A phenylalanine on the target's first helix sits at the heart of this site, flanked by small side chains and two arginines. The target is a cyclic nucleotide-binding domain-containing protein from Alphaproteobacteria, and the design is a three-helix minibinder of 81 residues. Every structure here is computed, and every binding outcome is inferred from those structures without measurement.

Target sequence: MMNAIDMSVFARSAGTNVTFPAGATIFRQDDLPDNMYVVQSGTIEMIINGKVVDLCGPKEAFGFLSVIDGEPRTATARAREASEVSVIDPQRFRFMVSEIPHFAEYIMSAMAHRIRGMKEAI

Starting binder: MSLEEEDLERREAFRILHSLVLRKLGKKHRSAEEFIETGFEAVKDVEDEEIRKRLENLLKNLKKLLEREKAKEKYGGKLNQ

Computed backbone of the complex, before any changes:
């Protein structure tokens, strides 16, 4: 994934870094929009209607759809194992899109990955 | 100092550092390596010692993170042998 190392490094510096124990829920399907996240370690499950439809590992982003379009969460995010994520609020998201080279491309790649994952789960 | 206050200060330091790098380069950086290298040069001109130390610490941490992530790719390839 192009520039994923750079993006994870910048996300850790620009965002808020948080840990979740195995089994912890980060957000639930249909929650109001809030932050996006970048995985720094561990594995995050994306769950739609009780079914795991995607896994997010280190350097991968999740939760960006609701930051982009302002709609409720499309999936539940749950830590499969002890995990660390960088939390990027909407203001920081807009800053990074504008000022960090390749961040928009990184998000577009994450979006494409998510779309492919959802297609397989249907 | 609370963890919340430390987090806020780090994020503010990152914005300051980004501004300094942008001014030093005259354009947006092209990679994390360029950002970090330019950052070390740019902070030398910061007169306030407390601010300069905060920016230097941020740069050192960015460099360590970048090196760690590059090493994970190398070791990951070896471990998958």
């Amino acid at each position: 994934m192009m520039n994923a190392i750079d993006m994870s490094v910048f996300a850790r510096s620009a965002g808020t870094n948080v840990t979740f124990p195995a089994g912890a829920t980060i957000f639930r399907q249909d929650d109001l929009p809030d932050n996006m996240y970048v995985v720094q370690s561990g594995t995050i499950e994306m769950i739609i209607n009780g079914k795991v439809v995607d896994l997010c590992g280190p350097k991968e982003a999740f939760g960006f759809l609701s930051v982009i379009d302002g709609e409720p969460r499309t999936a539940t995010a749950r830590a499969r194992e002890a995990s660390e994520v960088s939390v990027i609020d909407p203001q920081r998201f807009r800053f990074m899109v504008s000022e960090i080279p390749h961040f928009a491309e990184y998000i577009m790649s994450a979006m494409a990955h998510r779309i492919r994952g959802m297609k397989e789960a249907i | 100092m609370s963890l919340e206050e430390e987090d806020l200060e780090r994020r503010e330091a990152f914005r300051i550092l980004h501004s300094l790098v942008l001014r030093k380069l005259g354009k947006k950086h092209r990679s994390a390596e360029e950002f970090i290298e330019t950052g070390f040069e740019a902070v030398k001109d910061v007169e306030d010692e407390e601010i300069r130390k905060r920016l230097e610490n941020l740069l050192k941490n960015l460099k360590k993170l970048l090196e760690r992530e590059k090493a994970k790719e190398k070791y990951g390839g070896k471990l998958n042998q």

Each variant is built on, and compared with, the best design so far, called the incumbent. Substitutions are always in the binder.

## Variant 1

In p.Arg10Leu/p.Arg11Lys/p.Lys60Glu, two helix 1 arginines change. Arg10 hydrogen-bonds to the target backbone at Arg12, Ser13 and Gly15, while Arg11 touches target Gly15 and pairs with Asp89. Binder Lys60 has no steady contact. The predicted consequence for complex formation is a large loss, with no reliable pose. Leucine cannot make arginine's hydrogen bonds, a plausible cause that is not isolated here.

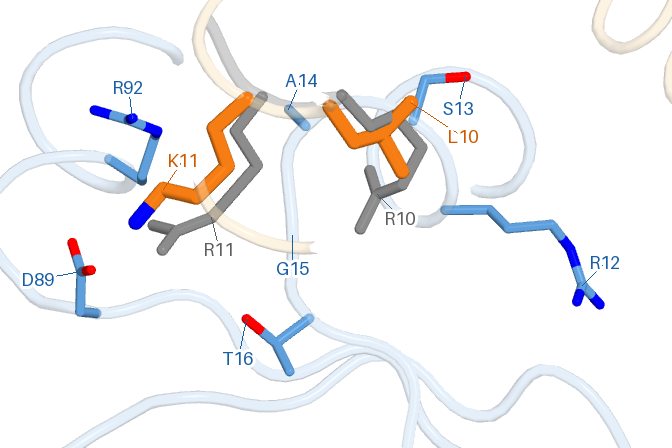
p.Arg10Leu/p.Arg11Lys on the incumbent's pose, with old side chains gray, new ones orange, and target residues, including Arg12, Gly15 and Asp89, blue. The close-ups each come from a single predicted structure, whose polar contacts are dashed; the text goes by what most predictions agree on, which may be fewer bonds.

## Variant 2

The substitution p.His18Asn replaces a helix 1 histidine that lies against target Phe95 and Glu99 and hydrogen-bonds to the latter's backbone. If so edited, the binder is expected to bind far less strongly. No convincing complex emerges. Asparagine can still hydrogen-bond, but probably lacks the ring's reach and packing surface.

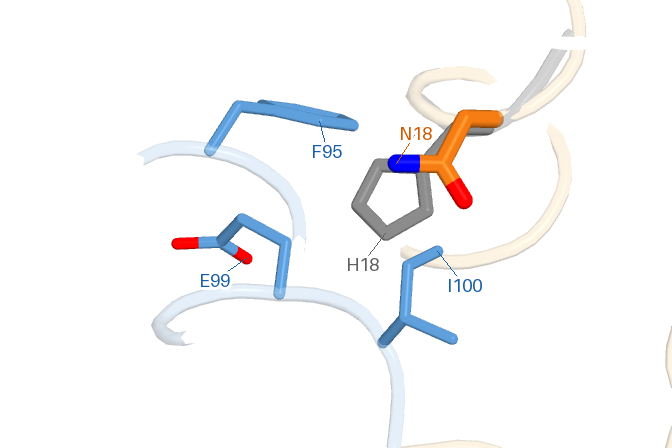
p.His18Asn on the incumbent's pose, beside target Phe95, Glu99 and Ile100.

## Variant 3

Binder Arg15, on helix 1, rests on target Phe95. Introduce p.Arg15Asp and what you get is a predicted improvement in binding, and a new incumbent. Asp15 forms a salt bridge with target Arg92. Binder Arg10 gains packing against target Ser13, while binder Asp7 loses its hydrogen bond to target Thr16. Turning a positive charge negative near a target arginine likely explains the gain.

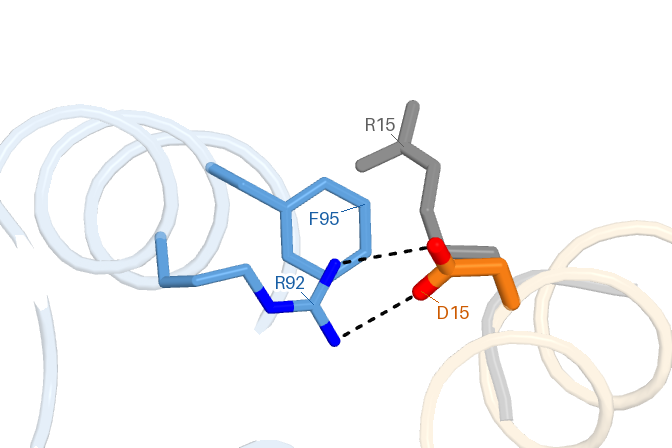
p.Arg15Asp with target Arg92 and Phe95.

## Variant 4

The set p.Arg11Lys/p.Leu62Tyr/p.Leu65Phe alters Arg11, now against target Ala14 and Gly15, and two helix 3 leucines. Leu62 grazes target Val9 and Ser13, and Leu65 covers target Val9 and Arg12. The computed consequence is a large loss, and the binder's placement becomes uncertain. The aromatics may crowd the target helix, though the lysine could also be responsible.

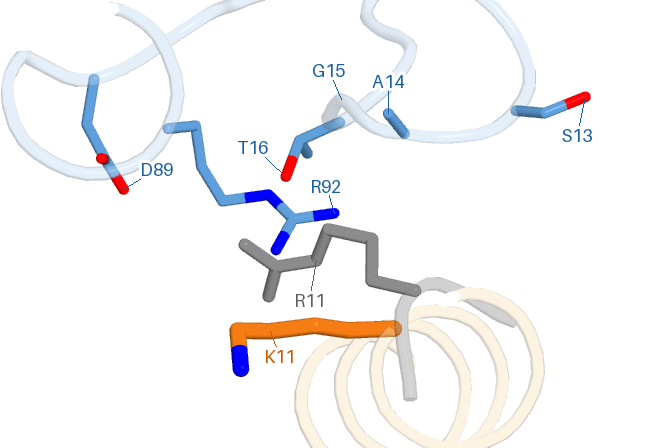
p.Arg11Lys on the incumbent's pose, near target Ala14, Gly15 and Asp89.

## Variant 5

With p.Asp15Arg/p.Leu65Tyr/p.Glu73Lys, the residues replaced are the partner of target Arg92, the leucine over target Val9 and Arg12, and a helix 3 glutamate touching target Ile5. So edited, the binder is predicted to bind less strongly. Arg15 returns to target Phe95, while Tyr65 and Lys73 keep their predecessors' neighbours. Losing the salt bridge probably contributes, in keeping with variant 3.

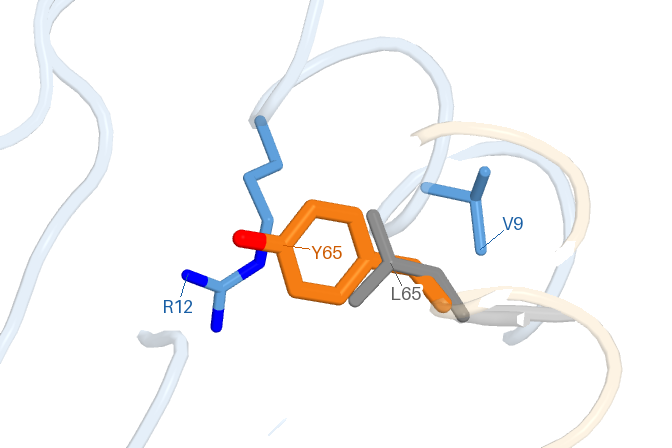
p.Leu65Tyr with target Val9 and Arg12.

## Variant 6

Binder Phe14 reaches from helix 1 in among target Phe10, Ser13, Ala14, Phe95 and Ile100. Introduce p.Phe14Met and you get a steep decline in modelled binding. Methionine retains only target Phe10 and Ser13, and binder Arg10 and Arg11 lose packing too. A flexible chain apparently cannot span this hydrophobic pocket as the ring does.

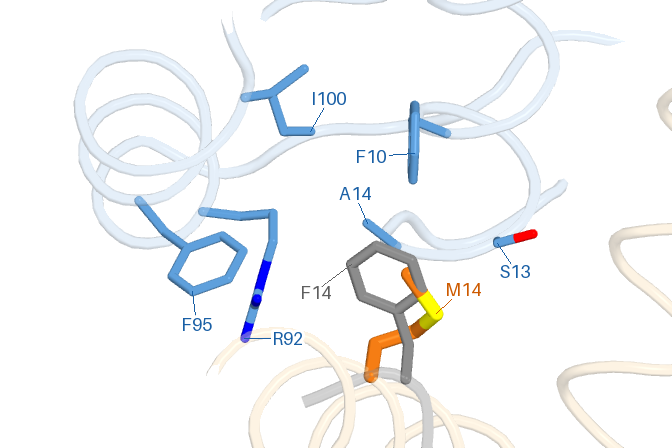
p.Phe14Met among target Phe10, Ser13, Ala14, Phe95 and Ile100.

## Variant 7

The substitution p.Arg30Ile changes a loop arginine that only brushes target His102. Its predicted effect on complex formation is a large loss, leaving no dependable pose. So faint a contact does not explain this; a branched hydrophobic residue might distort the loop.

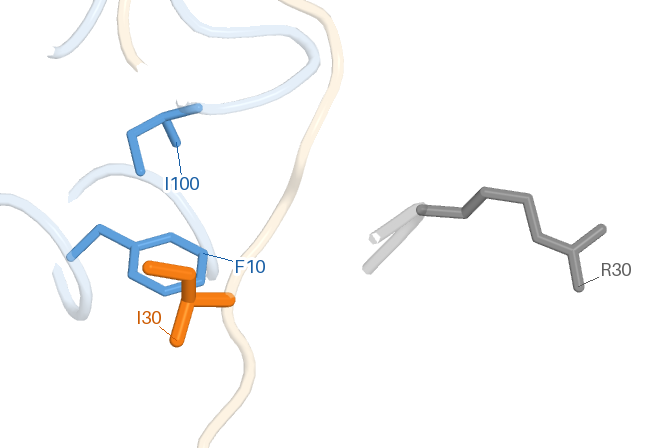
p.Arg30Ile on the incumbent's pose, with target Phe10 and Ile100.

## Variant 8

The pair p.Arg10Ser/p.Phe35Val shortens the arginine that bonds to the target backbone and a helix 2 phenylalanine that meets target Phe10. With these changes, the binder is expected to bind much more weakly. The model cannot place it reliably. Both new side chains are probably too short for the old contacts, but their effects cannot be separated.

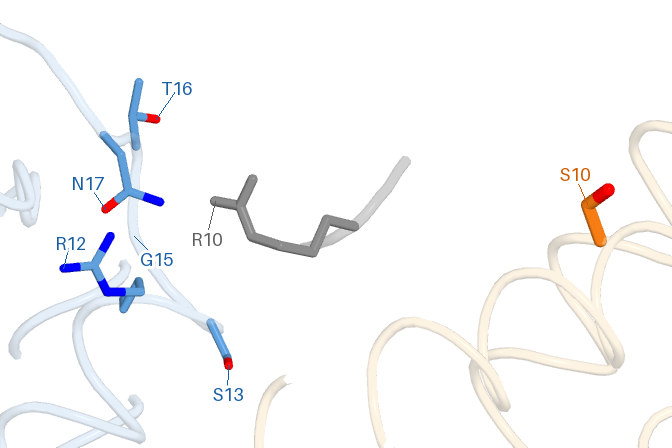
p.Arg10Ser on the incumbent's pose, near target Arg12, Ser13 and Gly15.

## Variant 9

Along helix 1, Arg11 touches target Ala14 and Gly15, Phe14 fills the pocket, and His18 meets target Phe95 and Glu99. Introduce p.Arg11Val/p.Phe14Leu/p.His18Phe and predicted binding falls sharply, with no settled pose. Hydrophobicity alone seems no substitute for shape and hydrogen bonding, though no single change can be blamed.

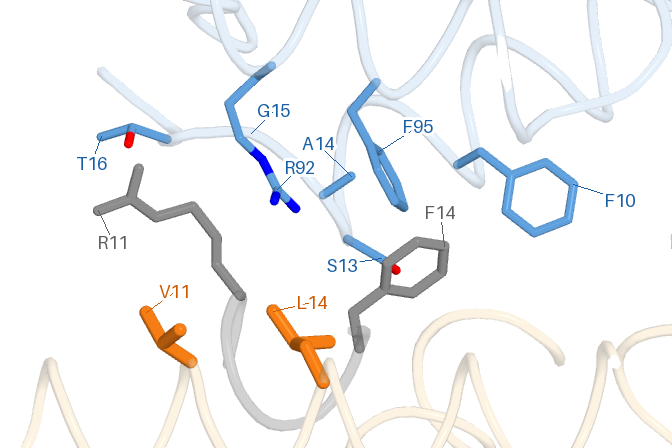
p.Arg11Val/p.Phe14Leu on the incumbent's pose, with target Phe10, Ala14, Gly15 and Phe95.

## Variant 10

Here p.Phe35Lys alone replaces the helix 2 ring that lies against target Phe10. The computed consequence is a large loss, and no credible complex remains. The likely reason is that an aromatic contact gives way to a charge that is costly to bury.

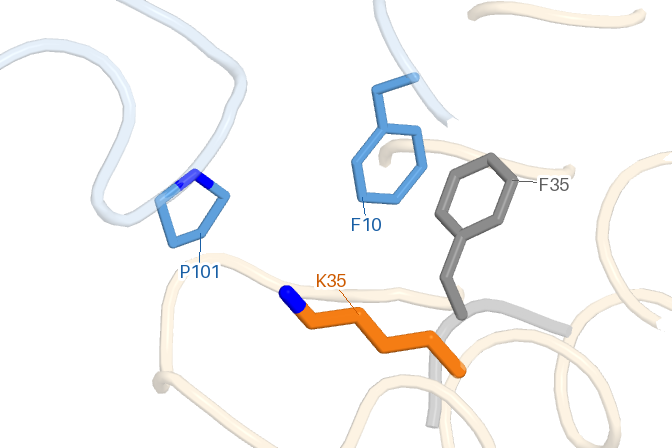
p.Phe35Lys on the incumbent's pose, beside target Phe10 and Pro101.

## Variant 11

The set p.Arg11Tyr/p.Phe14Met/p.Phe35Val changes the arginine over target Ala14 and Gly15 and both phenylalanines touching target Phe10. If edited this way, the binder is predicted to bind far less strongly. Its pose is unresolved. Met14 is already damaging alone, and removing the second ring may compound that.

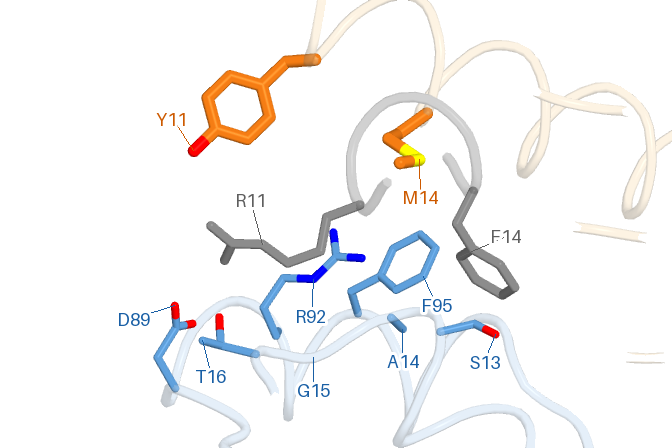
p.Arg11Tyr/p.Phe14Met on the incumbent's pose, near target Ala14, Gly15 and Phe95.

## Variant 12

Binder Leu65 sits on helix 3 against target Val9 and Arg12. Introduce p.Leu65Gln and the result is an improvement in predicted binding, which carries forward. Gln65 touches the same residues, so the contacts do not explain the gain. An amide may simply suit the charged surroundings of target Arg12 better.

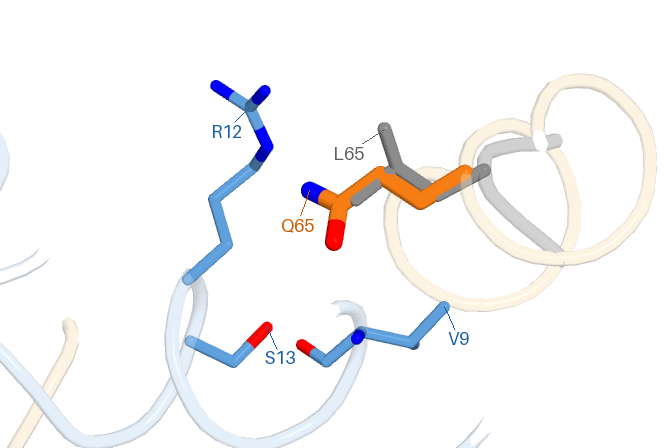
p.Leu65Gln with target Val9, Arg12 and Ser13.

## Variant 13

The substitution p.Phe14Leu replaces the ring lodged between target Phe10, Phe95 and Ile100. The modelled consequence is a large loss. Leucine touches only target Ser13 and Ala14, and binder Arg10 and Arg11 again lose packing. As with methionine, a smaller aliphatic side chain seems unable to fill the pocket.

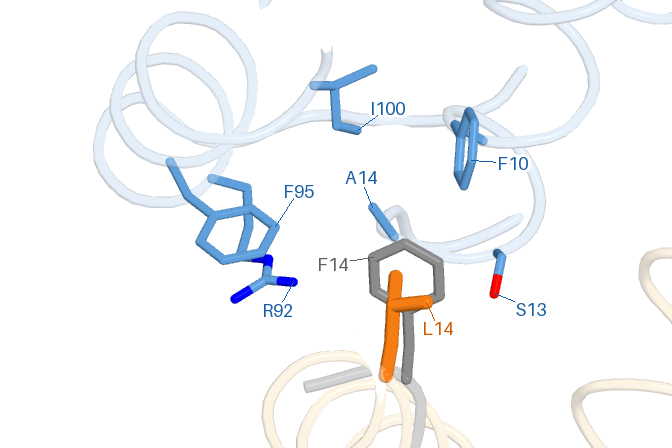
p.Phe14Leu among target Phe10, Ser13, Ala14, Phe95 and Ile100.

## Variant 14

In p.Leu62Arg, the helix 3 leucine skimming target Val9 and Ser13 becomes long and charged. So changed, the binder is expected to bind far more weakly, and it has no trustworthy pose. The charge probably fits poorly beside hydrophobic target Val9 and Phe10.

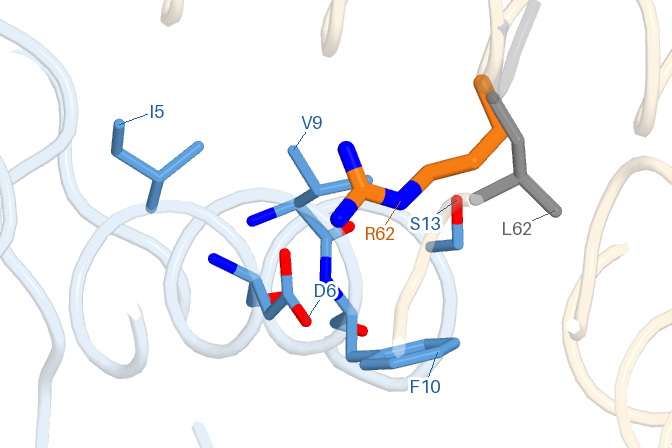
p.Leu62Arg on the incumbent's pose, near target Val9, Phe10 and Ser13.

## Variant 15

Binder Arg30 makes only glancing contact with target His102 from its loop. Introduce p.Arg30Lys and you get no appreciable shift in predicted binding, so the incumbent keeps arginine. Lysine makes the same faint contact. Set beside isoleucine, this suggests the loop prefers a flexible, polar or positive residue.

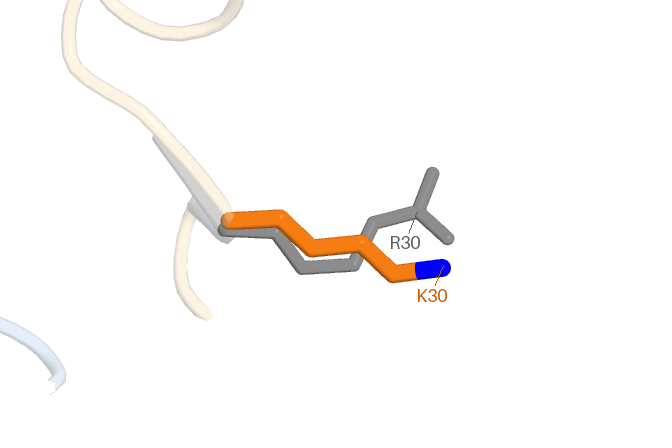
p.Arg30Lys, with no target residue near enough to draw.

## Variant 16

The pair p.Asp7Gln/p.Gln65Asp alters helix 1 Asp7, which touches target Thr16 and now hydrogen-bonds to it again, and Gln65, against target Val9 and Arg12. The predicted consequence is a large gain, and both substitutions enter the incumbent.

Gln7 lies along target Thr16 and Asn17 and hydrogen-bonds to the Asn17 backbone. Asp65 keeps target Val9 and forms a salt bridge with Arg12, while binder Arg11 gains a hydrogen bond to target Thr16. Longer reach toward the strand and better charge pairing could each contribute.

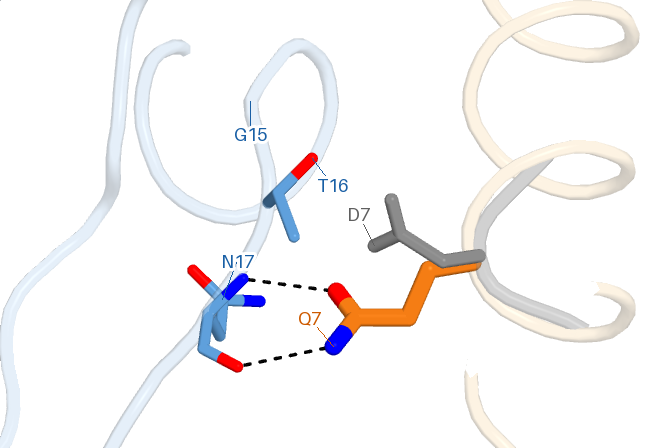
p.Asp7Gln with target Gly15, Thr16 and Asn17.

## Variant 17

The set p.Arg11Pro/p.His18Phe/p.Asp65Tyr replaces the arginine bonded to target Thr16 and Asp89, the histidine at target Phe95 and Glu99, and the partner of target Arg12. If so edited, the binder is predicted to bind much less strongly. No reliable complex forms in the model. Proline may disrupt helix 1, and all three changes remove polar contacts, so the cause stays open.

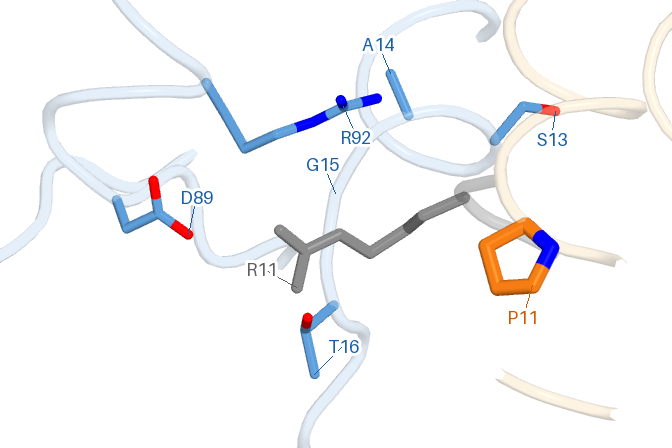
p.Arg11Pro on the incumbent's pose, near target Gly15, Thr16, Asp89 and Arg92.

## Variant 18

Binder Leu8, on helix 1, has no steady contact. On helix 3, Leu62 now touches target Ser13, and Asp65 meets target Val9 and Arg12. Introduce p.Leu8Lys/p.Leu62Met/p.Asp65Gln and what you get is improved predicted binding, and a new incumbent.

Met62 spreads across target Val9, Phe10 and Ser13. Gln65 trades the salt bridge for hydrogen bonds to target Ser8, Arg12 and Gln40, while Lys8 finds no steady partner. Binder Arg11 loses its pairing with target Asp89 but also moves clear of Arg92. Broader packing and the hydrogen-bond network are both plausible causes, and neither is isolated.

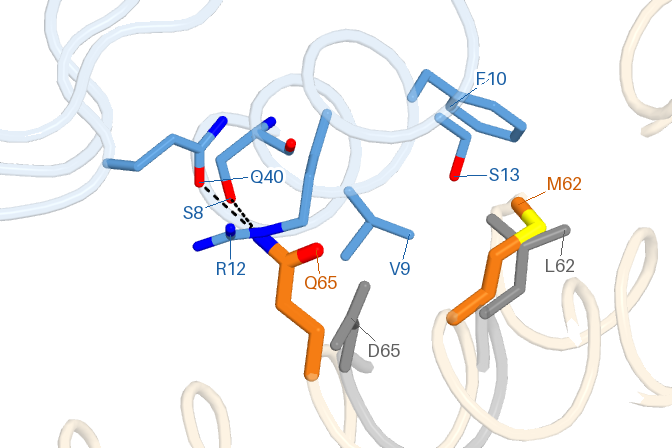
p.Leu62Met/p.Asp65Gln with target Ser8, Val9, Phe10, Arg12, Ser13 and Gln40.

## The resulting design

Variant 18 is the best overall, with predicted binding far better than the start, from which it differs by p.Asp7Gln/p.Leu8Lys/p.Arg15Asp/p.Leu62Met/p.Leu65Gln.

Final binder: MSLEEEQKERREAFDILHSLVLRKLGKKHRSAEEFIETGFEAVKDVEDEEIRKRLENLLKNMKKQLEREKAKEKYGGKLNQ

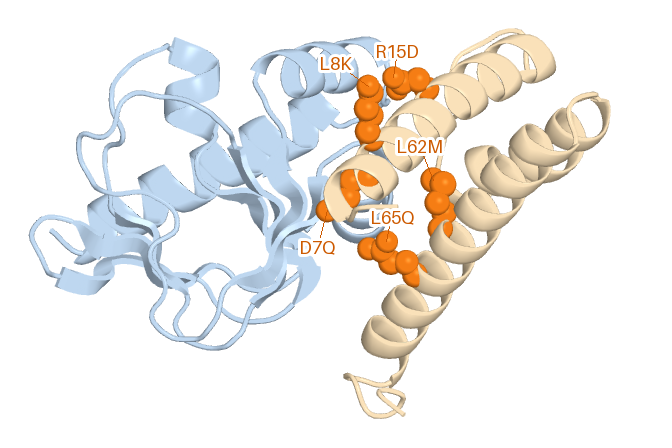
The final complex, with the target pale blue, the binder pale orange, and side chains that differ from the start as orange spheres.

## What this target wants

The predictions favor an aromatic core around target Phe10: phenylalanine at binder position 14, reaching across to target Phe95 and Ile100, and another at position 35. They also favor binder His18 against target Phe95 and Glu99. Binder Arg10 seems worth keeping for its hydrogen bonds to the target backbone, as does Arg11, although both are changed only in combinations.

Around that core, the favored binder residues are aspartate at 15, facing target Arg92, and a polar side chain such as glutamine at 65, facing target Arg12. Glutamine at 7, reaching the target strand, and methionine at 62, over target Val9, have support only from combined substitutions.

The predictions argue against smaller aliphatic residues at binder position 14, asparagine at 18, and positive charge at 15, 35 or 62. Light contact is no guarantee that a position is free to change: loop position 30 accepts arginine or lysine, but isoleucine there is best avoided.